The target is an Fe2OG dioxygenase domain-containing protein from Alphaproteobacteria, and the sequence used here may cover just one domain of it. The site is made mostly of loops, with a few strand residues among them, and it mixes charged, aromatic and aliphatic side chains.

The target sequence is: MTELTWRADNIETIANFLSAAECDDYVSWGEAIGFNDAPISTSMGMIMAKDVRNNERVMVDDRDRAQALYSRLSRHLAPSFQHRWQPVGLNERLRLYRYDVGQKFDWHRDSHFARDNGERSYFTFLIYLNDDFEGGATSFCDDTGLMPDGPLRIIPEKGMALLFHHPIMHRGDPVIRGRKYVLRTDVMYRRAR

The starting design, a helical minibinder of 88 residues, is: MPKYPYLTDEEKAALLAAVRAGDMREAARLVYAIARRDPRGLEDALDLLYEKLDTEGEDYELMVNFAQAIRYIRYVMRKNGLLKRGQQ

Structure prediction before any mutation:
Amino acid sequence: MTELTWRADNIETIANFLSAAECDDYVSWGEAIGFNDAPISTSMGMIMAKDVRNNERVMVDDRDRAQALYSRLSRHLAPSFQHRWQPVGLNERLRLYRYDVGQKFDWHRDSHFARDNGERSYFTFLIYLNDDFEGGATSFCDDTGLMPDGPLRIIPEKGMALLFHHPIMHRGDPVIRGRKYVLRTDVMYRRAR
Amino acid sequence: MPKYPYLTDEEKAALLAAVRAGDMREAARLVYAIARRDPRGLEDALDLLYEKLDTEGEDYELMVNFAQAIRYIRYVMRKNGLLKRGQQ
């Protein structure tokens, strides 16, 4: 049974969001397209000067897959964020990440995506596509140093989704053994009247 | 009758200034200071930020700053037994 689990304010998980077969299909799809190494080379896109990222990525626009994922996700979402913003879909730009042993995505905050029609994202939406590896947790921390609890760590489970507000400081922990696959996109919002 | 009876005028001004500037370290420090003085001020601080969010939240960066500050207030409220785990 899929249910939204509160881990902290604006950090939530959904167990079994995708089936094992669905996860395997996404992994095969990414491998068929071909993952690229672009950690600091700026891939002709962005220099993430503060991001130490050495994982590999596939980035593809796919409205049909984004719509299918959203139709399953939408019932779990609060009707608004901060009273004013209603969820309306997913960013059609899907990102698949692949982490080999020693690869990570160091401490960072996510940027938002904004459309010309005024829609903008507030939440990152991740799905763990496998869990047959060691390490590779998603860690959240307080970058102020004033909340004394240690980092919140989300242990990947195959098919589990993770939702979090973009500016929360987080890390893809190094993979110790095996290979980690993640699907990532954004939850898109429209201003309520 | 004051709208925020457990939050001093100095605390209100300092917290808003920190949040508007995006100084989340200072905002967090102020939240802990309020809690130490009188934990009832935490609910007032939360209400204050939601009020200002209604008028200032169109700007993406300000909306993010307010959302982050609200998260810190709620964290401290839970540590003081003022919110249940998962309470909105």
């Amino acid at each position: 049974m899929t249910e939204l689990t509160w881990r902290a304010d604006n950090i939530e998980t959904i167990a079994n969001f995708l089936s094992a077969a669905e996860c395997d299909d996404y992994v095969s799809w990414g491998e068929a397209i071909g993952f690229n190494d672009a950690p600091i080379s700026t891939s002709m896109g962005m220099i993430m000067a503060k991001d130490v990222r050495n994982n590999e990525r596939v980035m593809v626009d796919d409205r049909d897959r984004a719509q299918a994922l959203y139709s399953r996700l939408s019932r779990h979402l609060a009707p608004s964020f901060q009273h004013r913003w209603q969820p309306v879909g997913l960013n059609e730009r899907l990102r698949l990440y692949r982490y080999d042993v020693g690869q990570k995505f160091d401490w960072h905050r996510d940027s938002h995506f904004a459309r010309d029609n005024g829609e903008r994202s507030y939440f990152t939406f991740l799905i763990y596509l496998n869990d047959d590896f060691e390490g590779g947790a998603t860690s959240f921390c307080d970058d102020t140093g004033l909340m004394p609890d240690g980092p919140l760590r989300i242990i990947p489970e195959k098919g589990m989704a993770l939702l979090f507000h973009h500016p929360i400081m987080h890390r893809g922990d190094p993979v110790i053994r095996g290979r980690k696959y993640v699907l990532r996109t954004d939850v898109m919002y429209r201003r309520a009247r | 009758m004051p709208k925020y009876p457990y939050l001093t005028d100095e605390e209100k001004a300092a917290l808003l200034a920190a949040v508007r500037a995006g100084d989340m370290r200072e905002a967090a420090r102020l939240v802990y200071a309020i809690a130490r003085r009188d934990p009832r001020g935490l609910e007032d601080a939360l209400d204050l930020l939601y009020e200002k969010l209604d008028t200032e939240g169109e700007d993406y960066e300000l909306m993010v700053n307010f959302a982050q500050a609200i998260r810190y207030i709620r964290y401290v409220m839970r540590k003081n037994g003022l919110l249940k785990r998962g309470q909105q």

All structures and binding effects here are model predictions, and experiments might show something different.

At the start, the binder's fourth helix runs across the site, from the target's His112 and Tyr122, past Pro167, to Asp9 and Asp149. Its second helix rests on the target loop carrying Thr144 and Leu146, and its third lies against Gln82 and His83. In each step, a script makes one or more replacements in the running best, and the result is compared with that design.

The first step is Arg71Lys, and the modelled interface deteriorates sharply. The binder's Arg71, in the fourth helix, lies against the target's Asp9 and Ile168, whereas lysine leaves both for Met147. The charge is unchanged, so the broad, flat tip of arginine may be what matters in this setting. New contacts from the binder's Asp54 and Met63 do not make up for it.

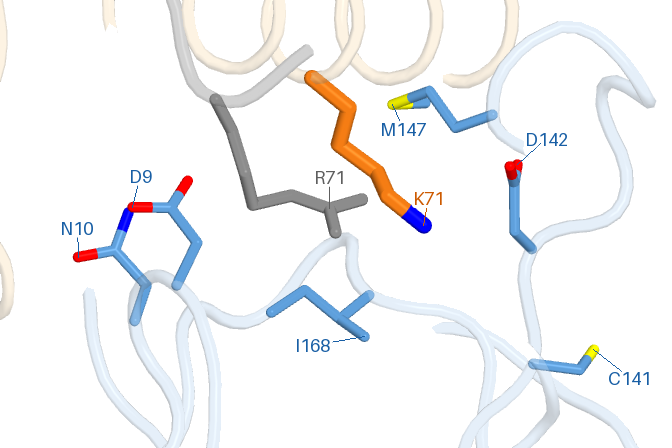
Arg71Lys near the target's Asp9, Met147 and Ile168, with the old side chain in gray, the new one in orange and target residues in blue. Here and below, any dashes link polar atoms that lie close in one sampled model; a bond that most other predictions lack is treated as absent in the text.

Gln88Asn shortens the binder's C-terminal residue, and the predicted effect is strongly negative. Glutamine only grazes the target's Glu12, and asparagine finds no stable partner. So faint a contact does not explain so large a loss.

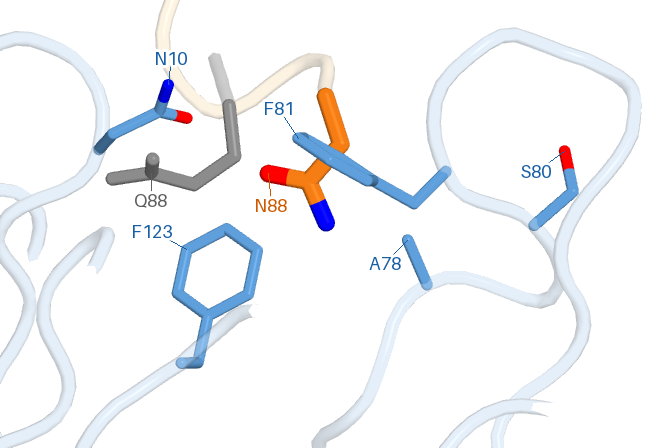
Gln88Asn, with the old binder laid onto the new pose, near the target's Asn10, Ser80 and Phe81.

With Arg74Lys, in the fourth helix, the design is a poorer predicted binder. Arginine forms a salt bridge with the target's Asp9. Lysine still leans on Asp9 but hydrogen bonds to Asn10 instead. Trading a charged pair for a bond to a neutral partner is the likely cost.

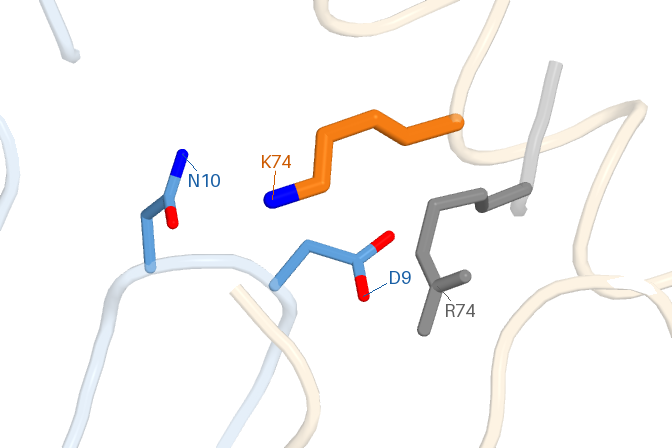
Arg74Lys beside the target's Asp9 and Asn10.

Next comes Met63Ile, and the modelled interface deteriorates badly. From the fourth helix, methionine reaches the target's Phe81, Gln82 and Tyr122, while isoleucine makes no lasting contact. Both are hydrophobic, but isoleucine is shorter and branches close to the backbone, which suggests that this position needs reach.

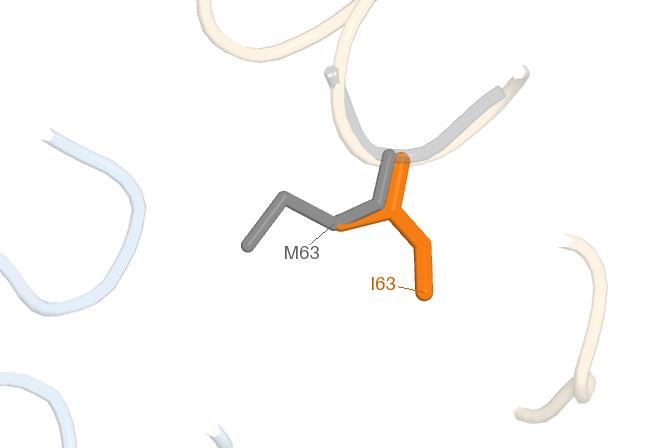
Met63Ile, with the old binder laid onto the new pose and no target residue close enough to draw.

For Ala28Asp, in the second helix, the predicted effect is negative. Alanine's methyl group sits against the target's Thr144 and Leu146, and aspartate holds on to neither. A carboxylate prefers water to a leucine side chain, so it probably suits this close, largely nonpolar contact poorly.

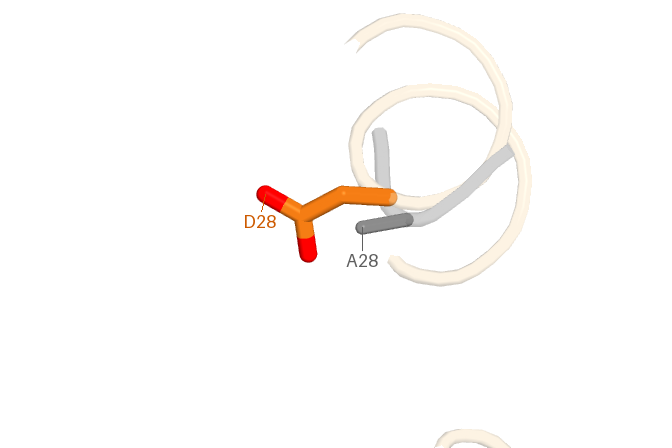
Ala28Asp, with the old binder laid onto the new pose and no target residue near enough to show.

Val64Ile adds a single carbon in the fourth helix and gives a poorer predicted binder. Valine rests on the target's Pro167, whereas isoleucine meets Arg109, and the binder's Tyr72 loses touch with Met147. The extra bulk may disturb how the helix sits.

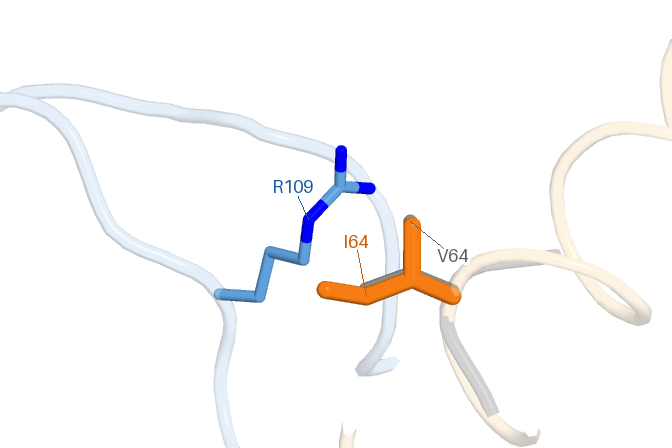
Val64Ile beside the target's Arg109, with the old binder laid onto the new pose.

With Met63Tyr, the modelled interface improves. Tyrosine gives up methionine's contact with the target's Phe81 but keeps Gln82 and Tyr122, extends to His165 and Pro167, and hydrogen bonds to Gln82 and His165. A long aromatic side chain with a polar tip appears well matched to this mix of rings and polar groups.

Elsewhere, the binder's Met24 gains a contact with Thr144, its Asp54 a salt bridge with Arg191, and its Tyr60 a hydrogen bond to the backbone of Asp110. This design becomes the running best.

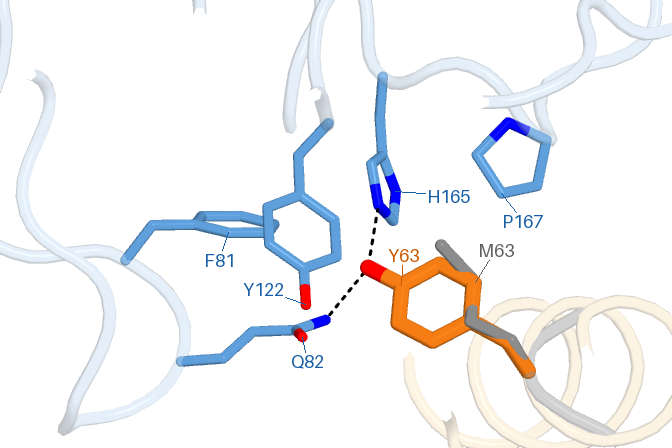
Met63Tyr among the target's Phe81, Gln82, Tyr122, His165 and Pro167, with the old binder laid onto the new pose.

The following step combines Glu43Arg + Leu48Phe + Asp54Glu + Arg71Lys, and the predicted effect is positive. Binder positions 43 and 48, in the third helix, have no stable contact with the target before or after. Further along that helix, Glu54 keeps aspartate's salt bridges to the target's Arg84 and Arg191 and also lies against Arg84. Lys71 keeps the contact with Met147 that arginine has by now acquired, but drops Ile168.

No single replacement can take the credit, and all four are carried into the new running best. They include Arg71Lys, so costly alone in the starting design, a reminder that a replacement's effect can depend on its surroundings.

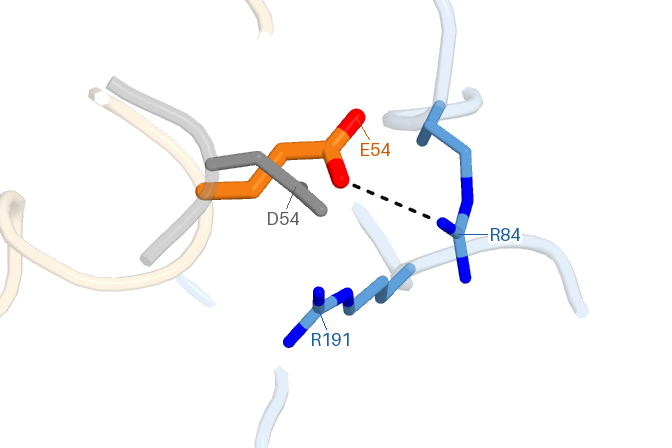
Asp54Glu beside the target's Arg84 and Arg191.

Glu54Asp undoes one of those replacements, and the modelled interface holds about level. Aspartate forms the same salt bridges, leaning on the target's Arg191 where glutamate leans on Arg84. The longer acid therefore seems unlikely to explain the preceding gain alone. Glu54 stays in the running best.

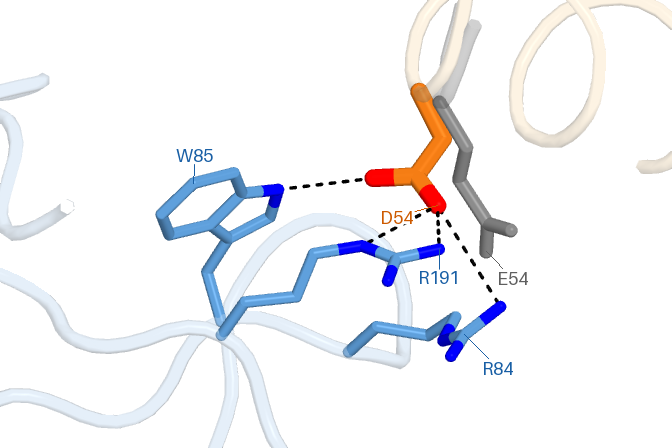
Glu54Asp with the target's Arg84, Trp85 and Arg191.

Tyr50Ser + Tyr60Asn + Lys71Trp + Tyr72Ile makes a much poorer predicted binder. In the third helix, Ser50 loses tyrosine's contacts with the target's Gln82 and His83. In the fourth, Asn60 hydrogen bonds to His112 but gives up Ser111 and the backbone of Asp110, and Ile72 keeps Leu146 but loses Met147. Trp71 stays on Met147 and adds a hydrogen bond to the backbone of Asp9.

The binder also shifts, and its Glu54 parts from Arg84. Removing so much aromatic surface is a plausible cause, though the individual effects cannot be separated.

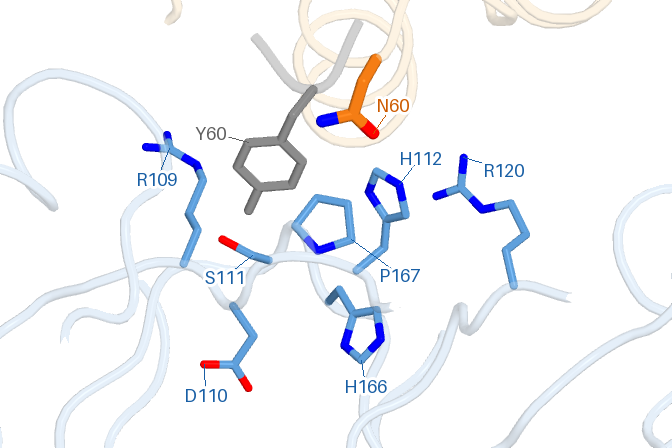
Tyr60Asn near the target's Asp110, Ser111 and His112.

With Glu54Tyr + Lys71Gly + Tyr75Arg + Lys79Met, the modelled interface deteriorates markedly. Tyr54 stays against the target's Arg84 and Arg191, with hydrogen bonds in place of salt bridges. In the fourth helix, Gly71 and Arg75 both let go of Met147, the arginine turning to Pro148 and the backbone of Thr144, while Met79 loses lysine's salt bridge to Asp149.

The pose moves, and the binder's Met24 and Ala28 come off Leu146. Weaker packing along this target loop may be responsible, and glycine also tends to destabilize a helix, but no one replacement can be blamed.

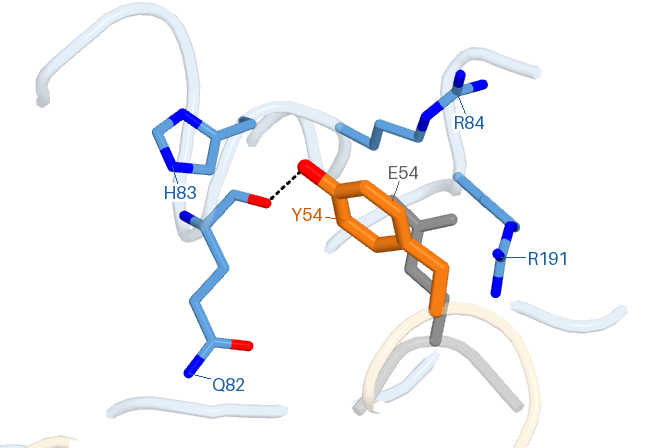
Glu54Tyr beside the target's Gln82, Arg84 and Arg191.

Glu54Leu removes a charge, and the predicted effect is roughly neutral. The salt bridges vanish, but leucine lies against the target's Arg84 and Arg191, and its backbone hydrogen bonds to Arg191. Arginine has a hydrocarbon stem as well as a charged tip, so packing may stand in for charge pairing here. The running best is unchanged.

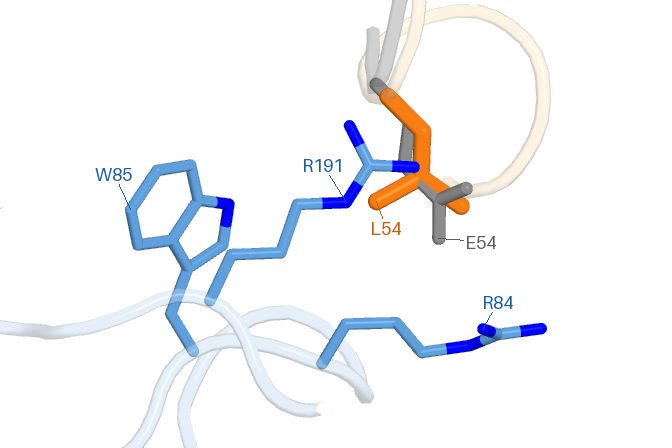
Leucine replacing glutamate in Glu54Leu, next to the target's Arg84, Trp85 and Arg191.

Leu53Phe + Glu54Arg + Arg74Asn + Lys79Arg yields a far poorer predicted binder, which cannot be placed reliably on the target. In the running best, Leu53 brushes the target's Gln82, Glu54 pairs with Arg84 and Arg191, Arg74 with Asp9, and Lys79 with Asp149. Putting a positive charge near the target's arginines while removing one near Asp9 could be harmful, but without a dependable pose that is conjecture.

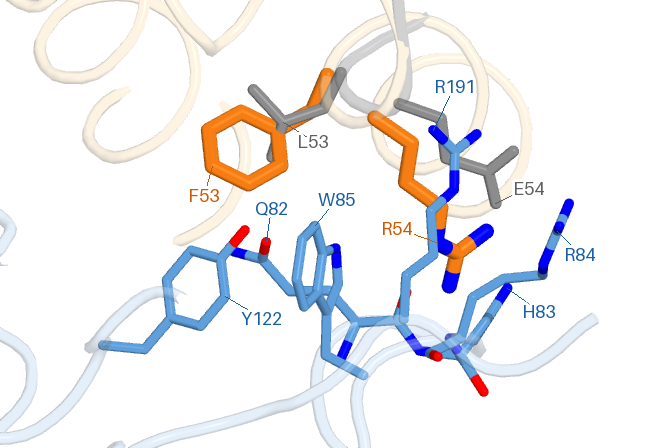
Glu54Arg and Leu53Phe, laid onto the earlier design's pose, near the target's Gln82, Arg84 and Arg191.

Tyr63His swaps one ring for another, and the predicted effect is strongly negative. Histidine still touches the target's Tyr122 and hydrogen bonds to His165, but it loses Gln82 and Pro167. The binder's Gln68, Arg78 and Gln88 shed contacts too. As with isoleucine, the likely shortcoming is reach, since the smaller ring covers only part of the patch that tyrosine spans.

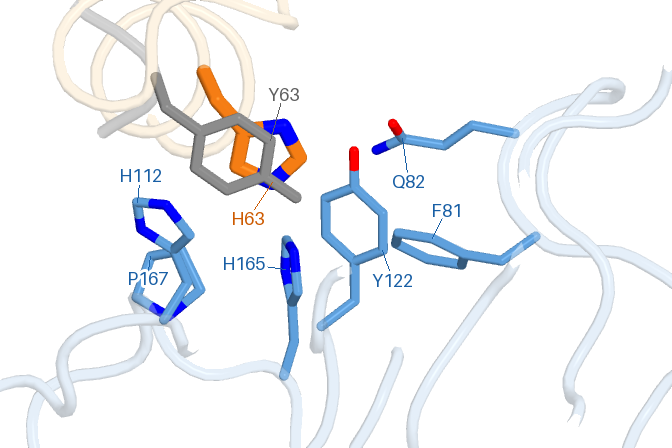
Tyr63His among the target's Gln82, Tyr122, His165 and Pro167.

After Leu53Phe + Tyr60His + Tyr75Arg + Gly86Ala, the modelled interface deteriorates severely, and no trustworthy pose emerges. Beforehand, the binder's Tyr60 engages the target's Asp110, Ser111 and His112, and its Tyr75 rests on Met147. Leu53 and the tail residue Gly86 only skim Gln82 and Trp6, respectively. Losing the tyrosines may matter, but the cause remains unresolved.

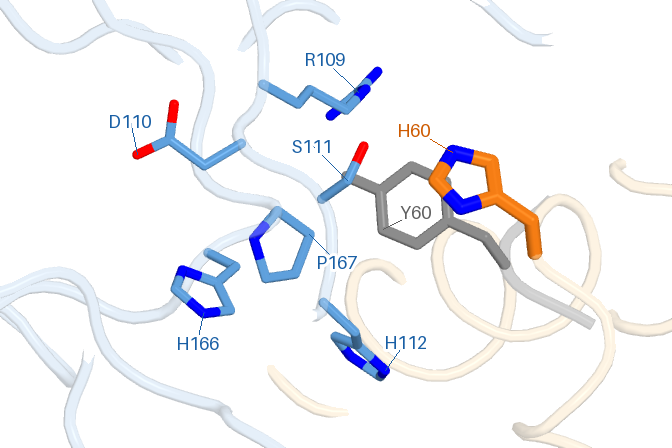
Tyr60His, laid onto the earlier design's pose, near the target's Asp110, Ser111 and His112.

Arg25Gln, in the second helix, leaves the modelled interface much as it is. Arginine hydrogen bonds to the backbone of the target's Thr144 in the starting design, but has no steady partner in the running best. Glutamine only brushes Thr144 and Leu146, so little seems to be at stake, and Arg25 stays.

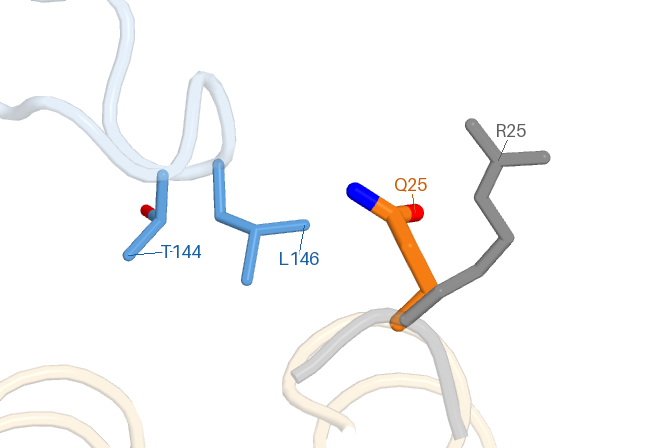
Arg25Gln near the target's Thr144 and Leu146.

Tyr75Trp gives an about equally good predicted binder. Tryptophan keeps the contact with the target's Met147, extends to Pro148 and Asp149, and hydrogen bonds to Asp149. Meanwhile the binder's Gln68 loses its packing against Thr144, which may offset the gain. Either large aromatic appears to fit, and tyrosine is retained.

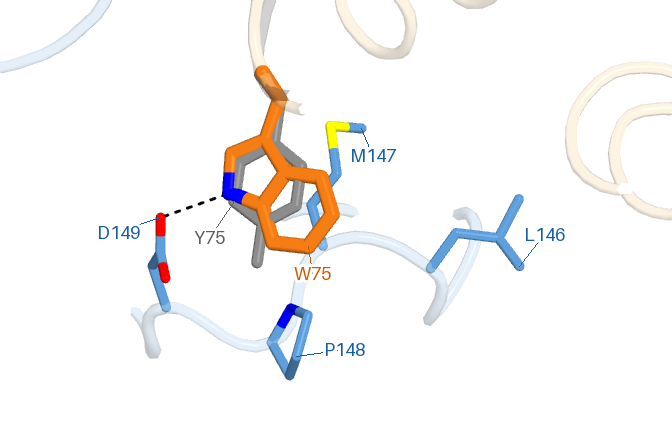
Tyr75Trp along the target's Leu146, Met147, Pro148 and Asp149.

For Arg85Trp, in the binder's tail, the predicted effect is again about neutral. Like arginine, tryptophan lies against the target's Trp6, and it adds contact with Leu4 and a hydrogen bond to Glu12. The binder's Tyr60 gains packing on Asp110, while its Gln68 loses packing on Thr144. More contacts do not necessarily make a better design, and the replacement is not kept.

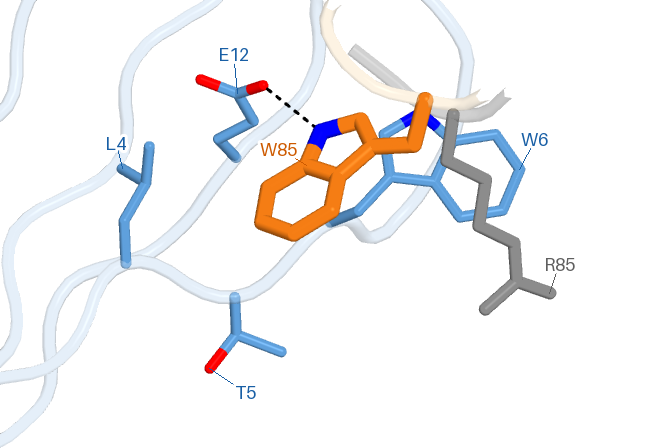
Arg85Trp near the target's Leu4, Trp6 and Glu12.

The best design overall carries Glu43Arg + Leu48Phe + Asp54Glu + Met63Tyr + Arg71Lys. It is a far better predicted binder than the starting design, and its interface is modelled with confidence.

Its sequence is: MPKYPYLTDEEKAALLAAVRAGDMREAARLVYAIARRDPRGLRDALDFLYEKLETEGEDYELYVNFAQAIKYIRYVMRKNGLLKRGQQ

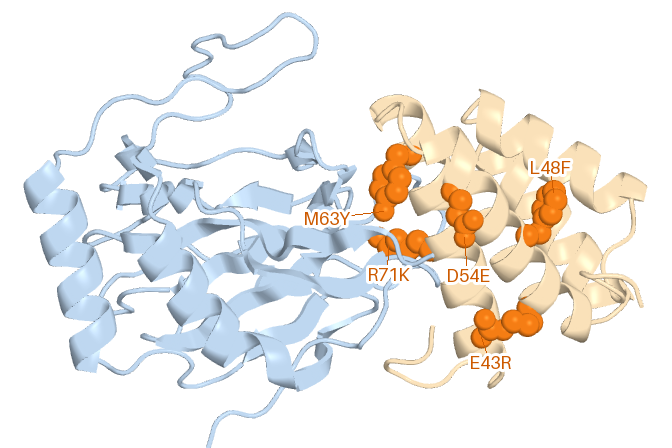
The whole final complex, with the target in pale blue, the binder in pale orange and the side chains that differ from the start as orange spheres.

Against this target, the predictions favor a binder that makes most of its contacts through the fourth helix. The clearest preference is for tyrosine at binder position 63, long enough to span the target's Gln82, Tyr122, His165 and Pro167 and able to hydrogen bond there. They also favor arginine at 74 facing Asp9, valine over isoleucine at 64, and alanine over aspartate at 28 against Leu146.

The binder's tyrosines at 50, 60 and 72 and its Lys79, paired with the target's Asp149, look worth keeping, although they are only ever replaced in groups. Position 75 accepts tyrosine or tryptophan against Met147, and position 54 accepts either acid or leucine against Arg84 and Arg191. Positions 25 and 85 tolerate the alternatives tried, while lysine at 71 depends on context.

The predictions argue against shorter side chains at 63, a negative charge at 28, asparagine at 88, and combinations that strip several of the binder's tyrosines or salt bridges at once.